Designing a minibinder for a SpoVT-AbrB domain-containing protein

Target, a SpoVT-AbrB domain-containing protein: MPQLEKGGKWVFGWSIVGVGGEIAIPPAAFSEYGFRVGSEVLFLRGSRRSGGLIIGLPERLAQSKISLQSRVIEQGCIEAGGRIKIPEIAGVNPGSRLLVVRGSRLALSFLAYGPIVEIAQNHPEIEIFV

Starting binder: ELYYLMALIRRKDDPSDYTIKNYVFDTKEDLDEELADLVLETDDDYPLFIEHSGDDGFEAYYFN

This is the structural model for those sequences.
Amino acid sequence: MPQLEKGGKWVFGWSIVGVGGEIAIPPAAFSEYGFRVGSEVLFLRGSRRSGGLIIGLPERLAQSKISLQSRVIEQGCIEAGGRIKIPEIAGVNPGSRLLVVRGSRLALSFLAYGPIVEIAQNHPEIEIFV
Amino acid sequence: ELYYLMALIRRKDDPSDYTIKNYVFDTKEDLDEELADLVLETDDDYPLFIEHSGDDGFEAYYFN
Repeated sequence: MPQLEKGGKWVFGWSIVGVGGEIAIPPAAFSEYGFRVGSEVLFLRGSRRSGGLIIGLPERLAQSKISLQSRVIEQGCIEAGGRIKIPEIAGVNPGSRLLVVRGSRLALSFLAYGPIVEIAQNHPEIEIFV
Repeated sequence: ELYYLMALIRRKDDPSDYTIKNYVFDTKEDLDEELADLVLETDDDYPLFIEHSGDDGFEAYYFN
């Protein structure tokens, strides 16, 4: 779960999108971002370079000096077991494998593709959460 | 119309290493997307300073 290359992003693991469109938030990321069962969160559009999505607490996202309102796509609620249903508008299909990384202190990133995802595919030791 | 963004970036694992990134965009939407990426993807590169096109000139933000 460490950095896969010097100076790179911290990797929490893979999350597999379930048949009902839900994912598990890796426990270490859950704790680091202050998530709790029942927390209201915002879904943000993933970057054009990595796809996927970003999940954050409204109060953390509000700390951004740059307005993030145009990136918000939907609101959600963390369910039992640290799971959350991904909005369909995020365009992430059941069965997809998302790389969960510390994007920033503001919000947790779930990457669909890009350089770090390609590197991560060569690391079978990375934990997979279902 | 063109939209400008300059960011002074410090790397996470080499705080003495600074990079200046300059961008020019054809649309405000593209500018806003890159601005959001700069603050959402800070685990490896941090902005120290961002200056960008605004409605009446340039807006600037300092980070620490």

All structures and binding changes here are predicted by computer, not measured.

Q: The binder's Glu33 forms salt bridges with target Arg45 and Arg71, Ala36 rests against Arg71, and the Tyr62 backbone hydrogen-bonds to target Lys65. True or false: E33A+A36S+Y62N is predicted to bind about as well as the starting design?

A: False; predicted binding is weaker, so the replacements are dropped. Ser36 hydrogen-bonds to Arg71 and Asn62 keeps the backbone bond, but Ala33 hardly reaches the arginines, a likely cost.

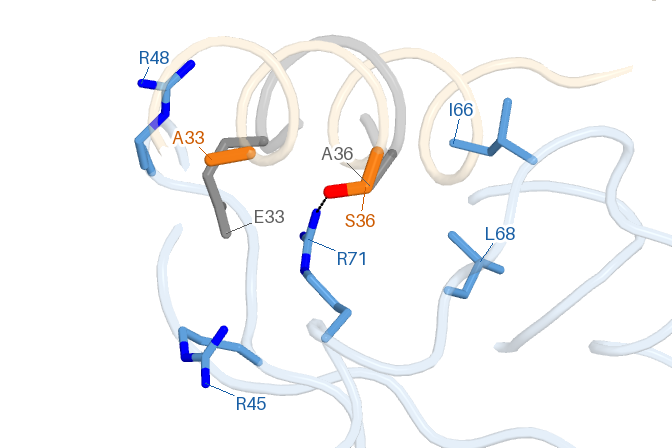
E33A+A36S near target Arg45, Arg48 and Arg71, with old side chains gray, new ones orange and target residues blue. The close-ups each come from a single predicted structure, whose polar contacts are dashed; the text counts only contacts that most of the models share.

Q: Binder Asp13 grazes target Lys6 and Gly7, while Leu35 lies against target Ile66. Is D13L+L35M predicted to bind more tightly?

A: No, it is modelled as far weaker. Leu13 has no lasting contact, Met35 only brushes Ile66, and hydrogen bonds around binder positions 40 to 43 disappear. Either replacement could be responsible.

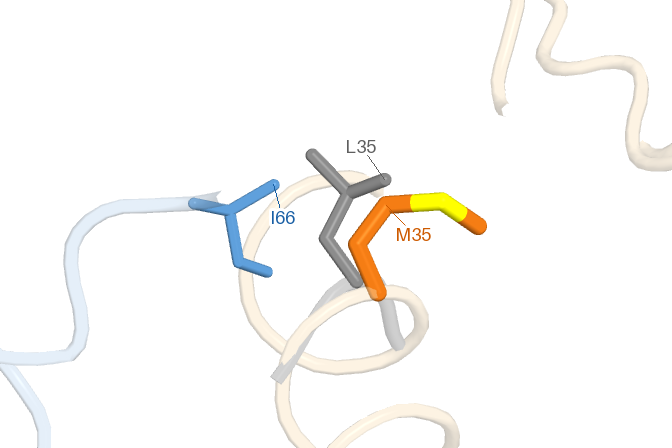
L35M beside target Ile66.

Q: Binder Leu40 nestles among target Leu44, Ile54 and Leu68, while Asp43 pairs with target Arg102. Predicted gain, loss or no change from L40I+D43I?

A: Loss. Ile40 preserves the hydrophobic contacts, but Ile43 gives up the salt bridge and hydrogen bonds to target Trp10 and Gly103, making it the likelier cause.

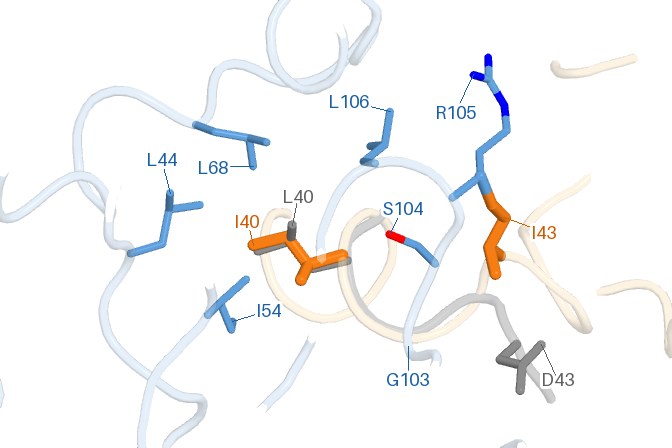
L40I+D43I with target Leu44, Ile54, Leu68 and Gly103.

Q: Binder Glu34 and Glu41 pair with target Arg49, and Asp13 skims target Lys6. Would D13Y+E34L+E41K be a stronger or weaker candidate?

A: Much weaker, by prediction. Tyr13 and Leu34 make no stable contact, and Lys41 hydrogen-bonds to target Ser47 and Ser50. Trading acids for a positive charge probably suits this basic surface poorly.

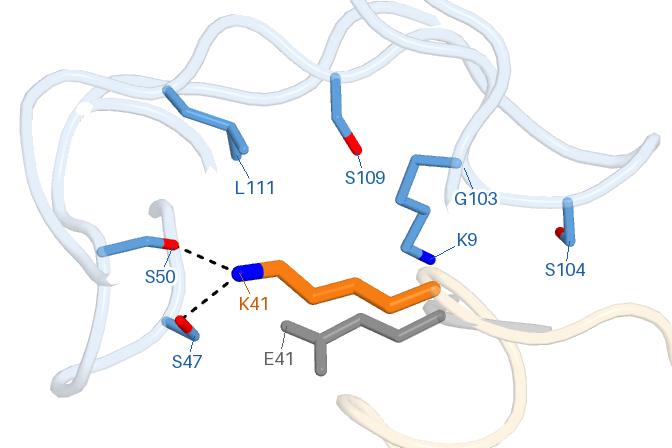
E41K with target Lys9, Ser47 and Ser50.

Q: Binder Glu33 bridges to target Arg45 and Arg71, while Pro47 has no regular partner. What happens to predicted affinity with E33D+P47T?

A: It rises, and this becomes the best design so far. Asp33 adds a salt bridge to target Arg48, so the shorter acid may fit the arginine cluster better. Thr47 stays off the interface but could help its own strand.

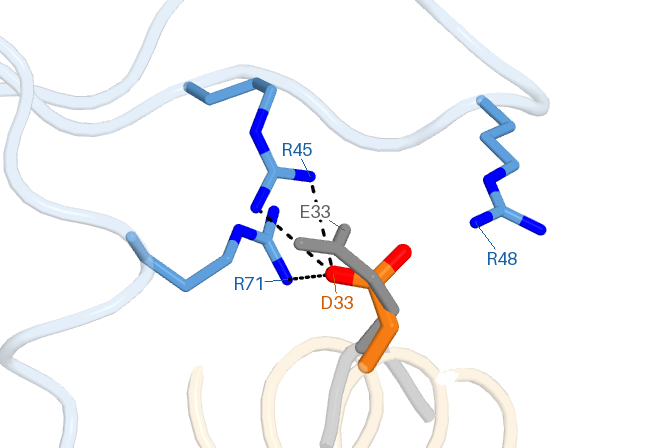
E33D among target Arg45, Arg48 and Arg71.

Q: Binder Asp33 now engages those arginines, and Tyr46 grazes target Gly7. What does D33E+Y46W do to the modelled strength of the complex?

A: Nothing notable, so neither replacement is kept. Glu33 loses the Arg48 salt bridge while Trp46 settles against Gly7. The effects may be small or may cancel.

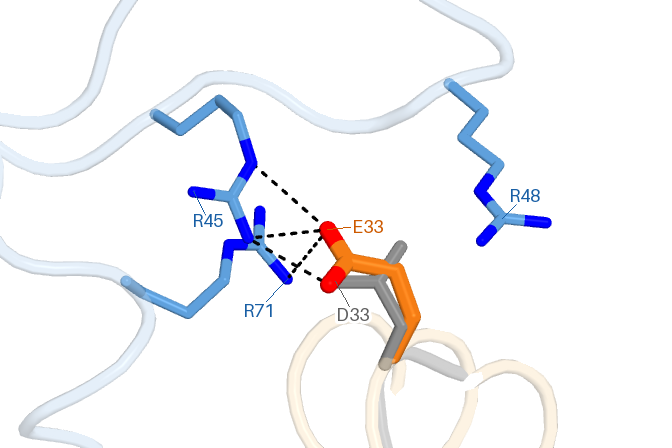
D33E facing target Arg45, Arg48 and Arg71.

Q: Binder Asp33 meets the arginine cluster, Leu35 touches target Ile66, and Glu41 pairs with target Arg49. True or false: D33Y+L35M+E41Q roughly matches the best design so far in predicted binding?

A: True, and it is set aside. Tyr33 lies along the arginines, Met35 keeps Ile66, and Gln41 hydrogen-bonds to target Ser109. Packing and hydrogen bonds apparently can stand in for these charges.

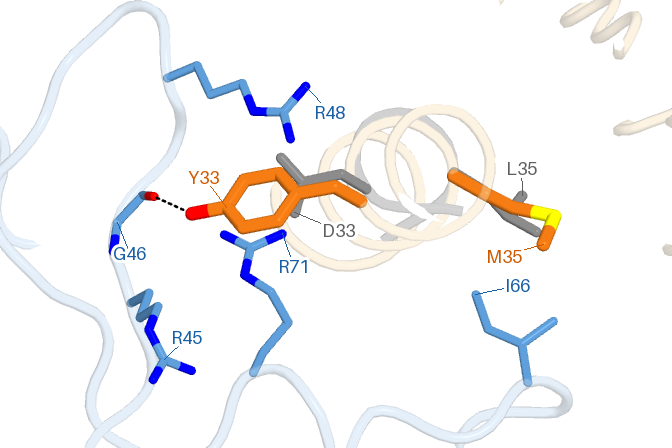
D33Y+L35M with target Arg45, Arg48, Ile66 and Arg71.

Q: Binder Asp37 bridges to target Arg49 and Arg71; Thr42 and Asn64 only skim the target. Is D37Q+T42M+N64Q expected to bind more tightly?

A: No, computed binding is weaker. Gln37 offers Arg71 a hydrogen bond in place of the salt bridges, while Met42 and Gln64 add no firm contact. The missing charge is the likely reason.

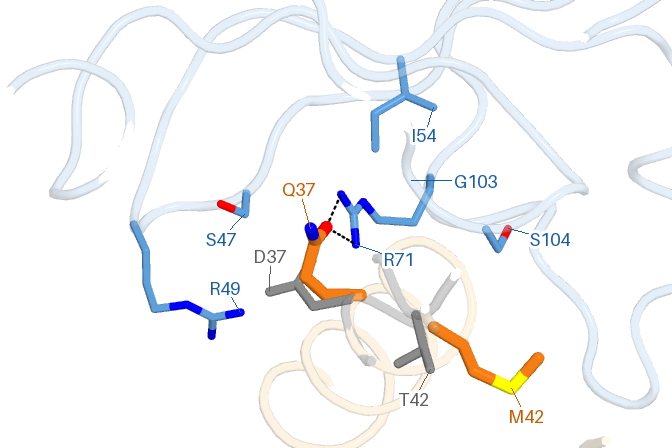
D37Q+T42M near target Arg49, Arg71 and Ser104.

Q: Binder Asp37 holds those same salt bridges, and the Tyr62 backbone bonds to target Lys65. Predicted gain, loss or no change from D37W+Y62W?

A: A large loss. Trp62 retains its bond, whereas Trp37 leans on target Ser47 and Ile54 without pairing with either arginine. This site seems to prefer a small acid.

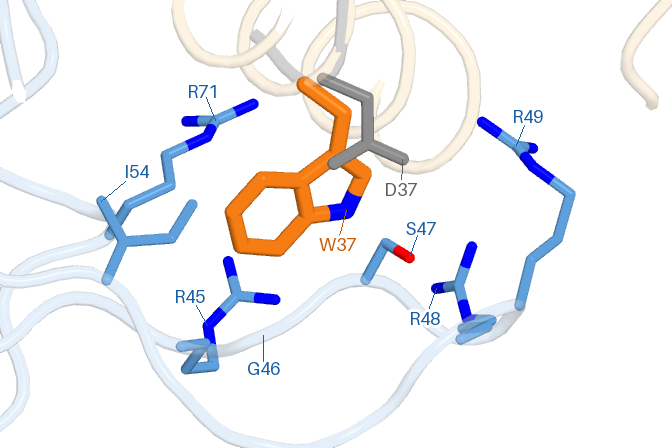
D37W with target Ser47, Arg49, Ile54 and Arg71.

Q: Binder Ala36 touches target Arg71, and Val39 contacts target Ile66 and Ser104. Would A36E+V39G be a stronger or weaker candidate?

A: Far weaker in the prediction, which cannot place the binder reliably. There are no contacts to interpret, but glycine may destabilize the helix, and glutamate may sit badly near hydrophobic target residues.

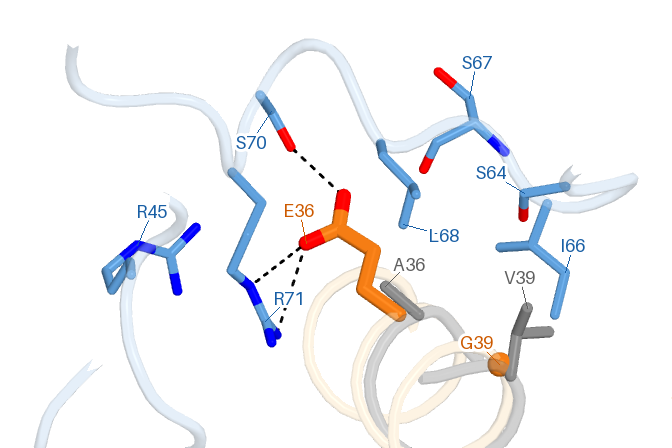
A36E+V39G with target Ile66, Leu68 and Arg71.

Q: Binder Glu41 pairs with target Arg49, and Phe63 covers target Lys65 and Ile66. What happens to predicted affinity with E41Q+F63L?

A: It holds steady, and nothing is carried forward. Gln41 contacts target Lys9 and Ser109, while Leu63 scarcely reaches its neighbours. Neither the charge at 41 nor the ring at 63 appears essential.

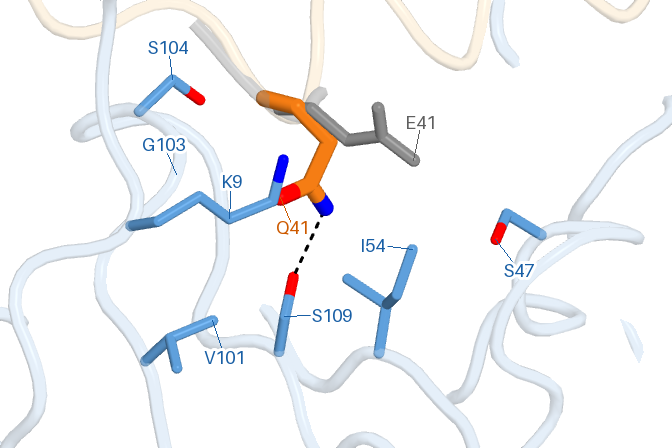
E41Q near target Lys9 and Ser109.

Q: Binder Asp44 only brushes target Arg105, and Gly54 has no lasting contact. What does D44M+G54T do to the modelled complex?

A: It strengthens it, and both replacements are kept. Met44 fits against target Glu32, Tyr33, Arg102, Ser104 and Arg105, with a backbone bond to Gly103. Binder Asp45 also gains a salt bridge to Arg102. Since Thr54 stays off the interface, methionine's flexible, nonpolar chain is the likelier contributor, though it is not tested alone.

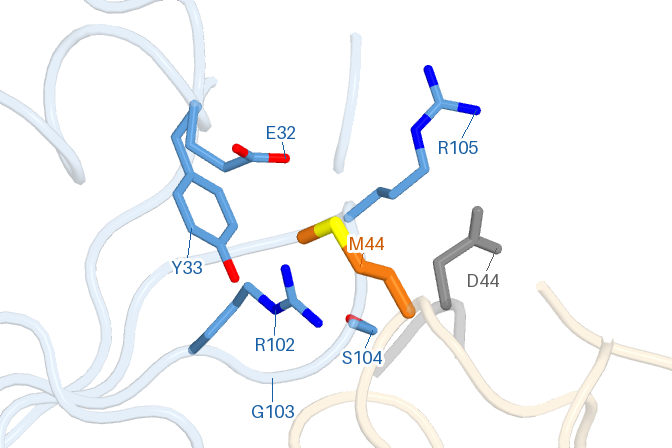
D44M among target Glu32, Tyr33, Arg102 and Arg105.

Q: Binder Leu40 occupies the target's Leu44, Ile54 and Leu68 patch, and Glu41 pairs with target Arg49. True or false: L40F+E41R is predicted to bind about as well as the best design so far?

A: False; predicted binding is far worse. Phe40 reaches further, to target Leu61 and Ala107, but Arg41 sits near target Lys9 and binder Asp37 loses its salt bridges. Repulsion, crowding or both may be responsible.

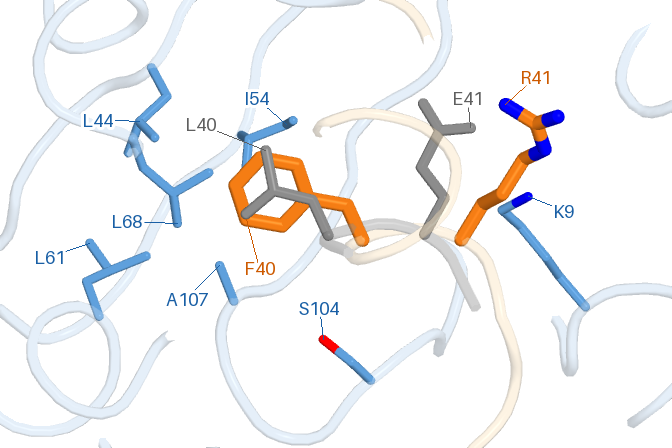
L40F+E41R with target Lys9, Leu44, Ile54 and Leu68.

Q: Binder Ala36 rests on target Arg71, while Asp32 and His52 lack regular partners. Is D32E+A36L+H52F predicted to bind more tightly?

A: Yes, and all three replacements carry forward. Leu36 adds contact with target Leu68, Phe52 meets target Ile66, and binder Glu32 grazes target Ser70. Broader hydrophobic coverage plausibly explains the gain, though no single replacement can be credited.

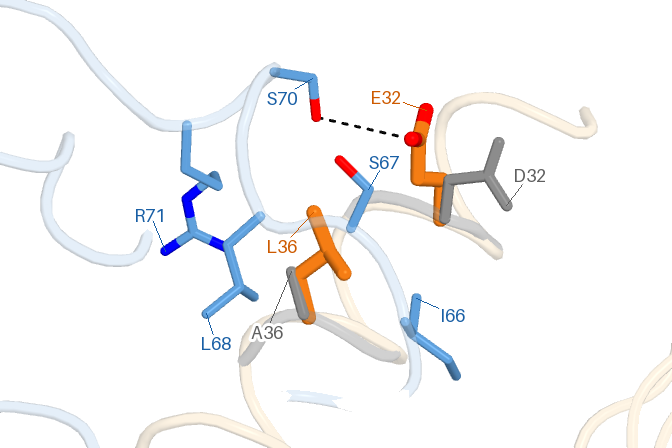
A36L+D32E near target Leu68, Ser70 and Arg71.

Q: Binder Asp33 bridges to target Arg45 and Arg48, and Tyr61 lies over target Lys65 and Ile66. Predicted gain, loss or no change from D33E+Y61W?

A: Loss. Glu33 gives up the Arg48 bridge, and both Trp61 and binder Phe52 come away from Ile66. Because glutamate at 33 is tolerated in an earlier candidate, the disturbed aromatic packing may matter more.

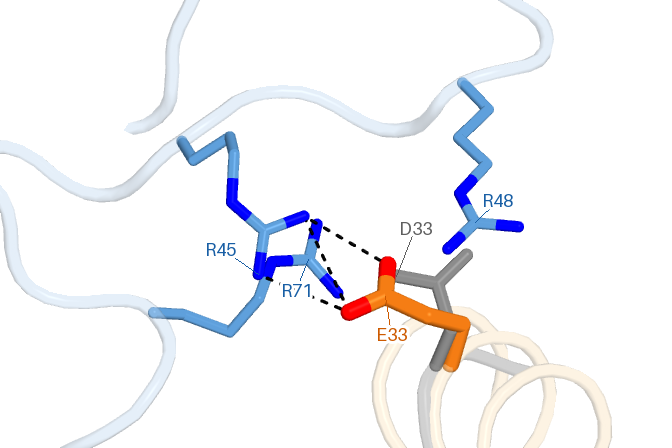
D33E beside target Arg45, Arg48 and Arg71.

Q: Binder Glu32 skims target Ser70, while Glu34 and Asp43 pair with target Arg49 and Arg102 respectively. Would E32Q+E34D+D43N be a stronger or weaker candidate?

A: Much weaker, as modelled. Gln32 and Asp34 keep the old contacts, but Asn43 loses Arg102 and binder Glu41 loses Arg49. Asparagine resembles aspartate in shape, so the charge at 43 probably matters.

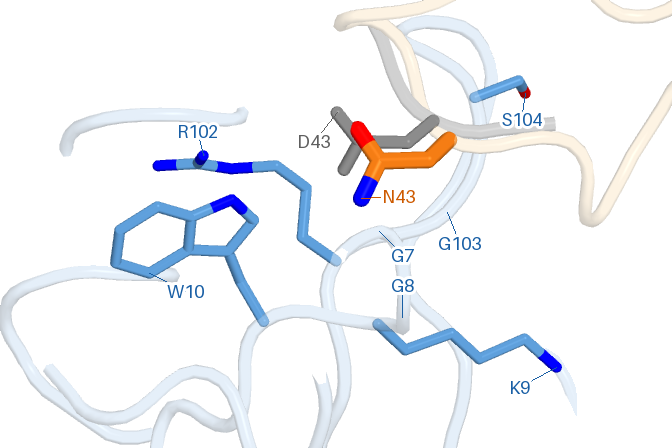
D43N with target Gly8, Trp10 and Arg102.

Q: Binder Asp17 grazes target Lys6, and Leu40 fills the target's hydrophobic patch. What happens to predicted affinity with D17N+L40K?

A: It falls sharply, and no dependable bound arrangement emerges. The likely cause is the cost of burying a charged lysine among nonpolar side chains.

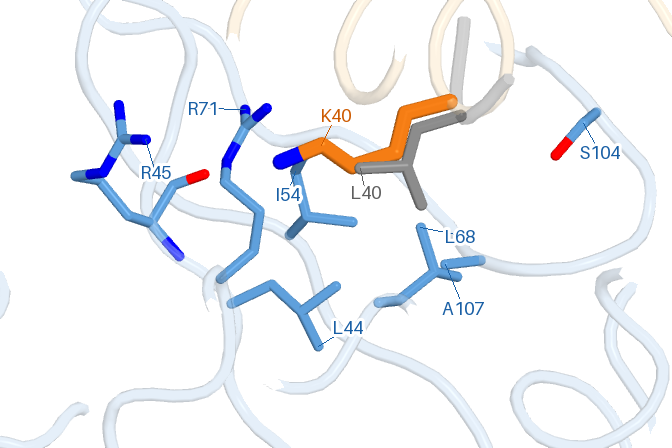
L40K overlaid on the earlier design's pose, with target Leu44, Ile54 and Leu68.

Q: The binder's Val39 backbone bonds to target Ser104, while Glu41 and Asp43 pair with target Arg49 and Arg102. What does V39T+E41D+D43N do to the modelled complex?

A: It weakens it greatly. Thr39 makes only glancing contacts, Asp41 switches to target Lys9, and Asn43 bonds to target Gly8 without holding Arg102. Binder Met44 also loses some packing. Removing the acid at 43 again accompanies a decline, though the other replacements may contribute.

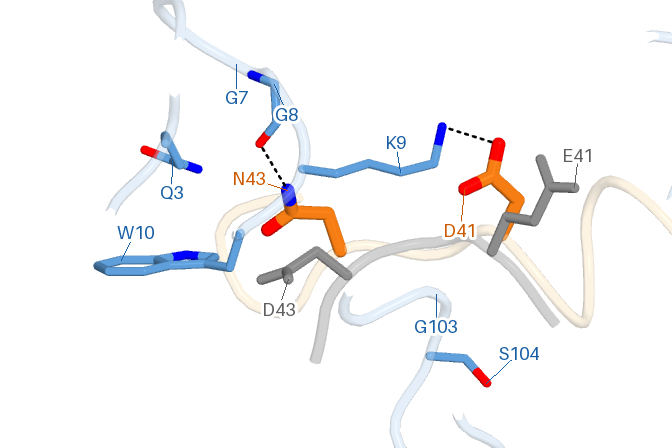
D43N+E41D near target Gly8, Lys9 and Trp10.

Q: Binder Asp33 bridges to target Arg45 and Arg48, and Glu34 to target Arg49. True or false: D33E+E34R and the best design so far are predicted to bind about equally?

A: True, so neither replacement is adopted. Glu33 keeps the salt bridges, while Arg34 sits near Arg49. The contacts do not explain why those like charges are tolerated.

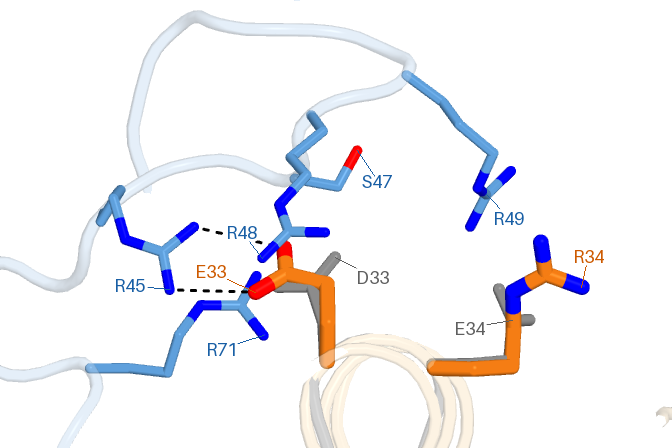
D33E+E34R with target Arg45, Arg48 and Arg49.

The best design overall carries D32E+E33D+A36L+D44M+P47T+H52F+G54T and is predicted to bind far better than the start, with a confidently modelled interface.

Final binder: ELYYLMALIRRKDDPSDYTIKNYVFDTKEDLEDELLDLVLETDMDYTLFIEFSTDDGFEAYYFN

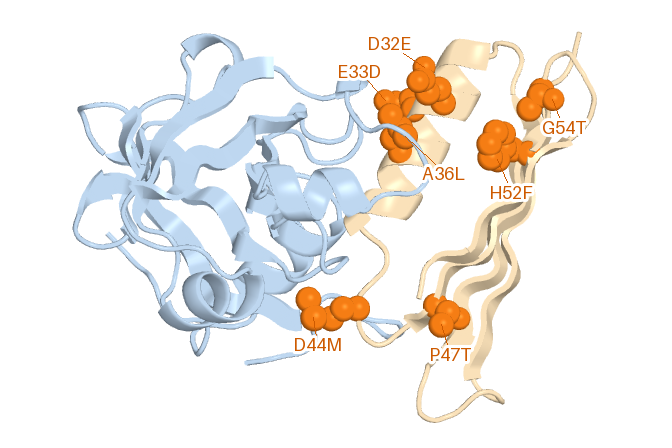
The whole final complex, with the target pale blue, the binder pale orange and side chains that differ from the start as orange spheres.

Q: What does this target want from a binder?

A: The predictions favor hydrophobic contacts bordered by acids. On the binder's helix, that means Leu40 against target Leu44, Ile54 and Leu68, Leu36 alongside, and Asp37 facing target Arg49 and Arg71. In the following loop, they favor Asp43 and Asp45 by target Arg102, with Met44 reaching target Tyr33. Binder Leu35, Phe52 and Tyr61 cover target Ile66.

Other binder positions look more forgiving: 33 can take either acid or tyrosine, 34 tolerates arginine, 41 glutamine and 63 leucine. Every candidate combines replacements, so individual roles remain inferences. With that caution, the predictions argue against removing the acids at 37 or 43, placing positive charge at 40 or 41, putting glycine at 39, or exchanging Asp13 for a bulky uncharged residue.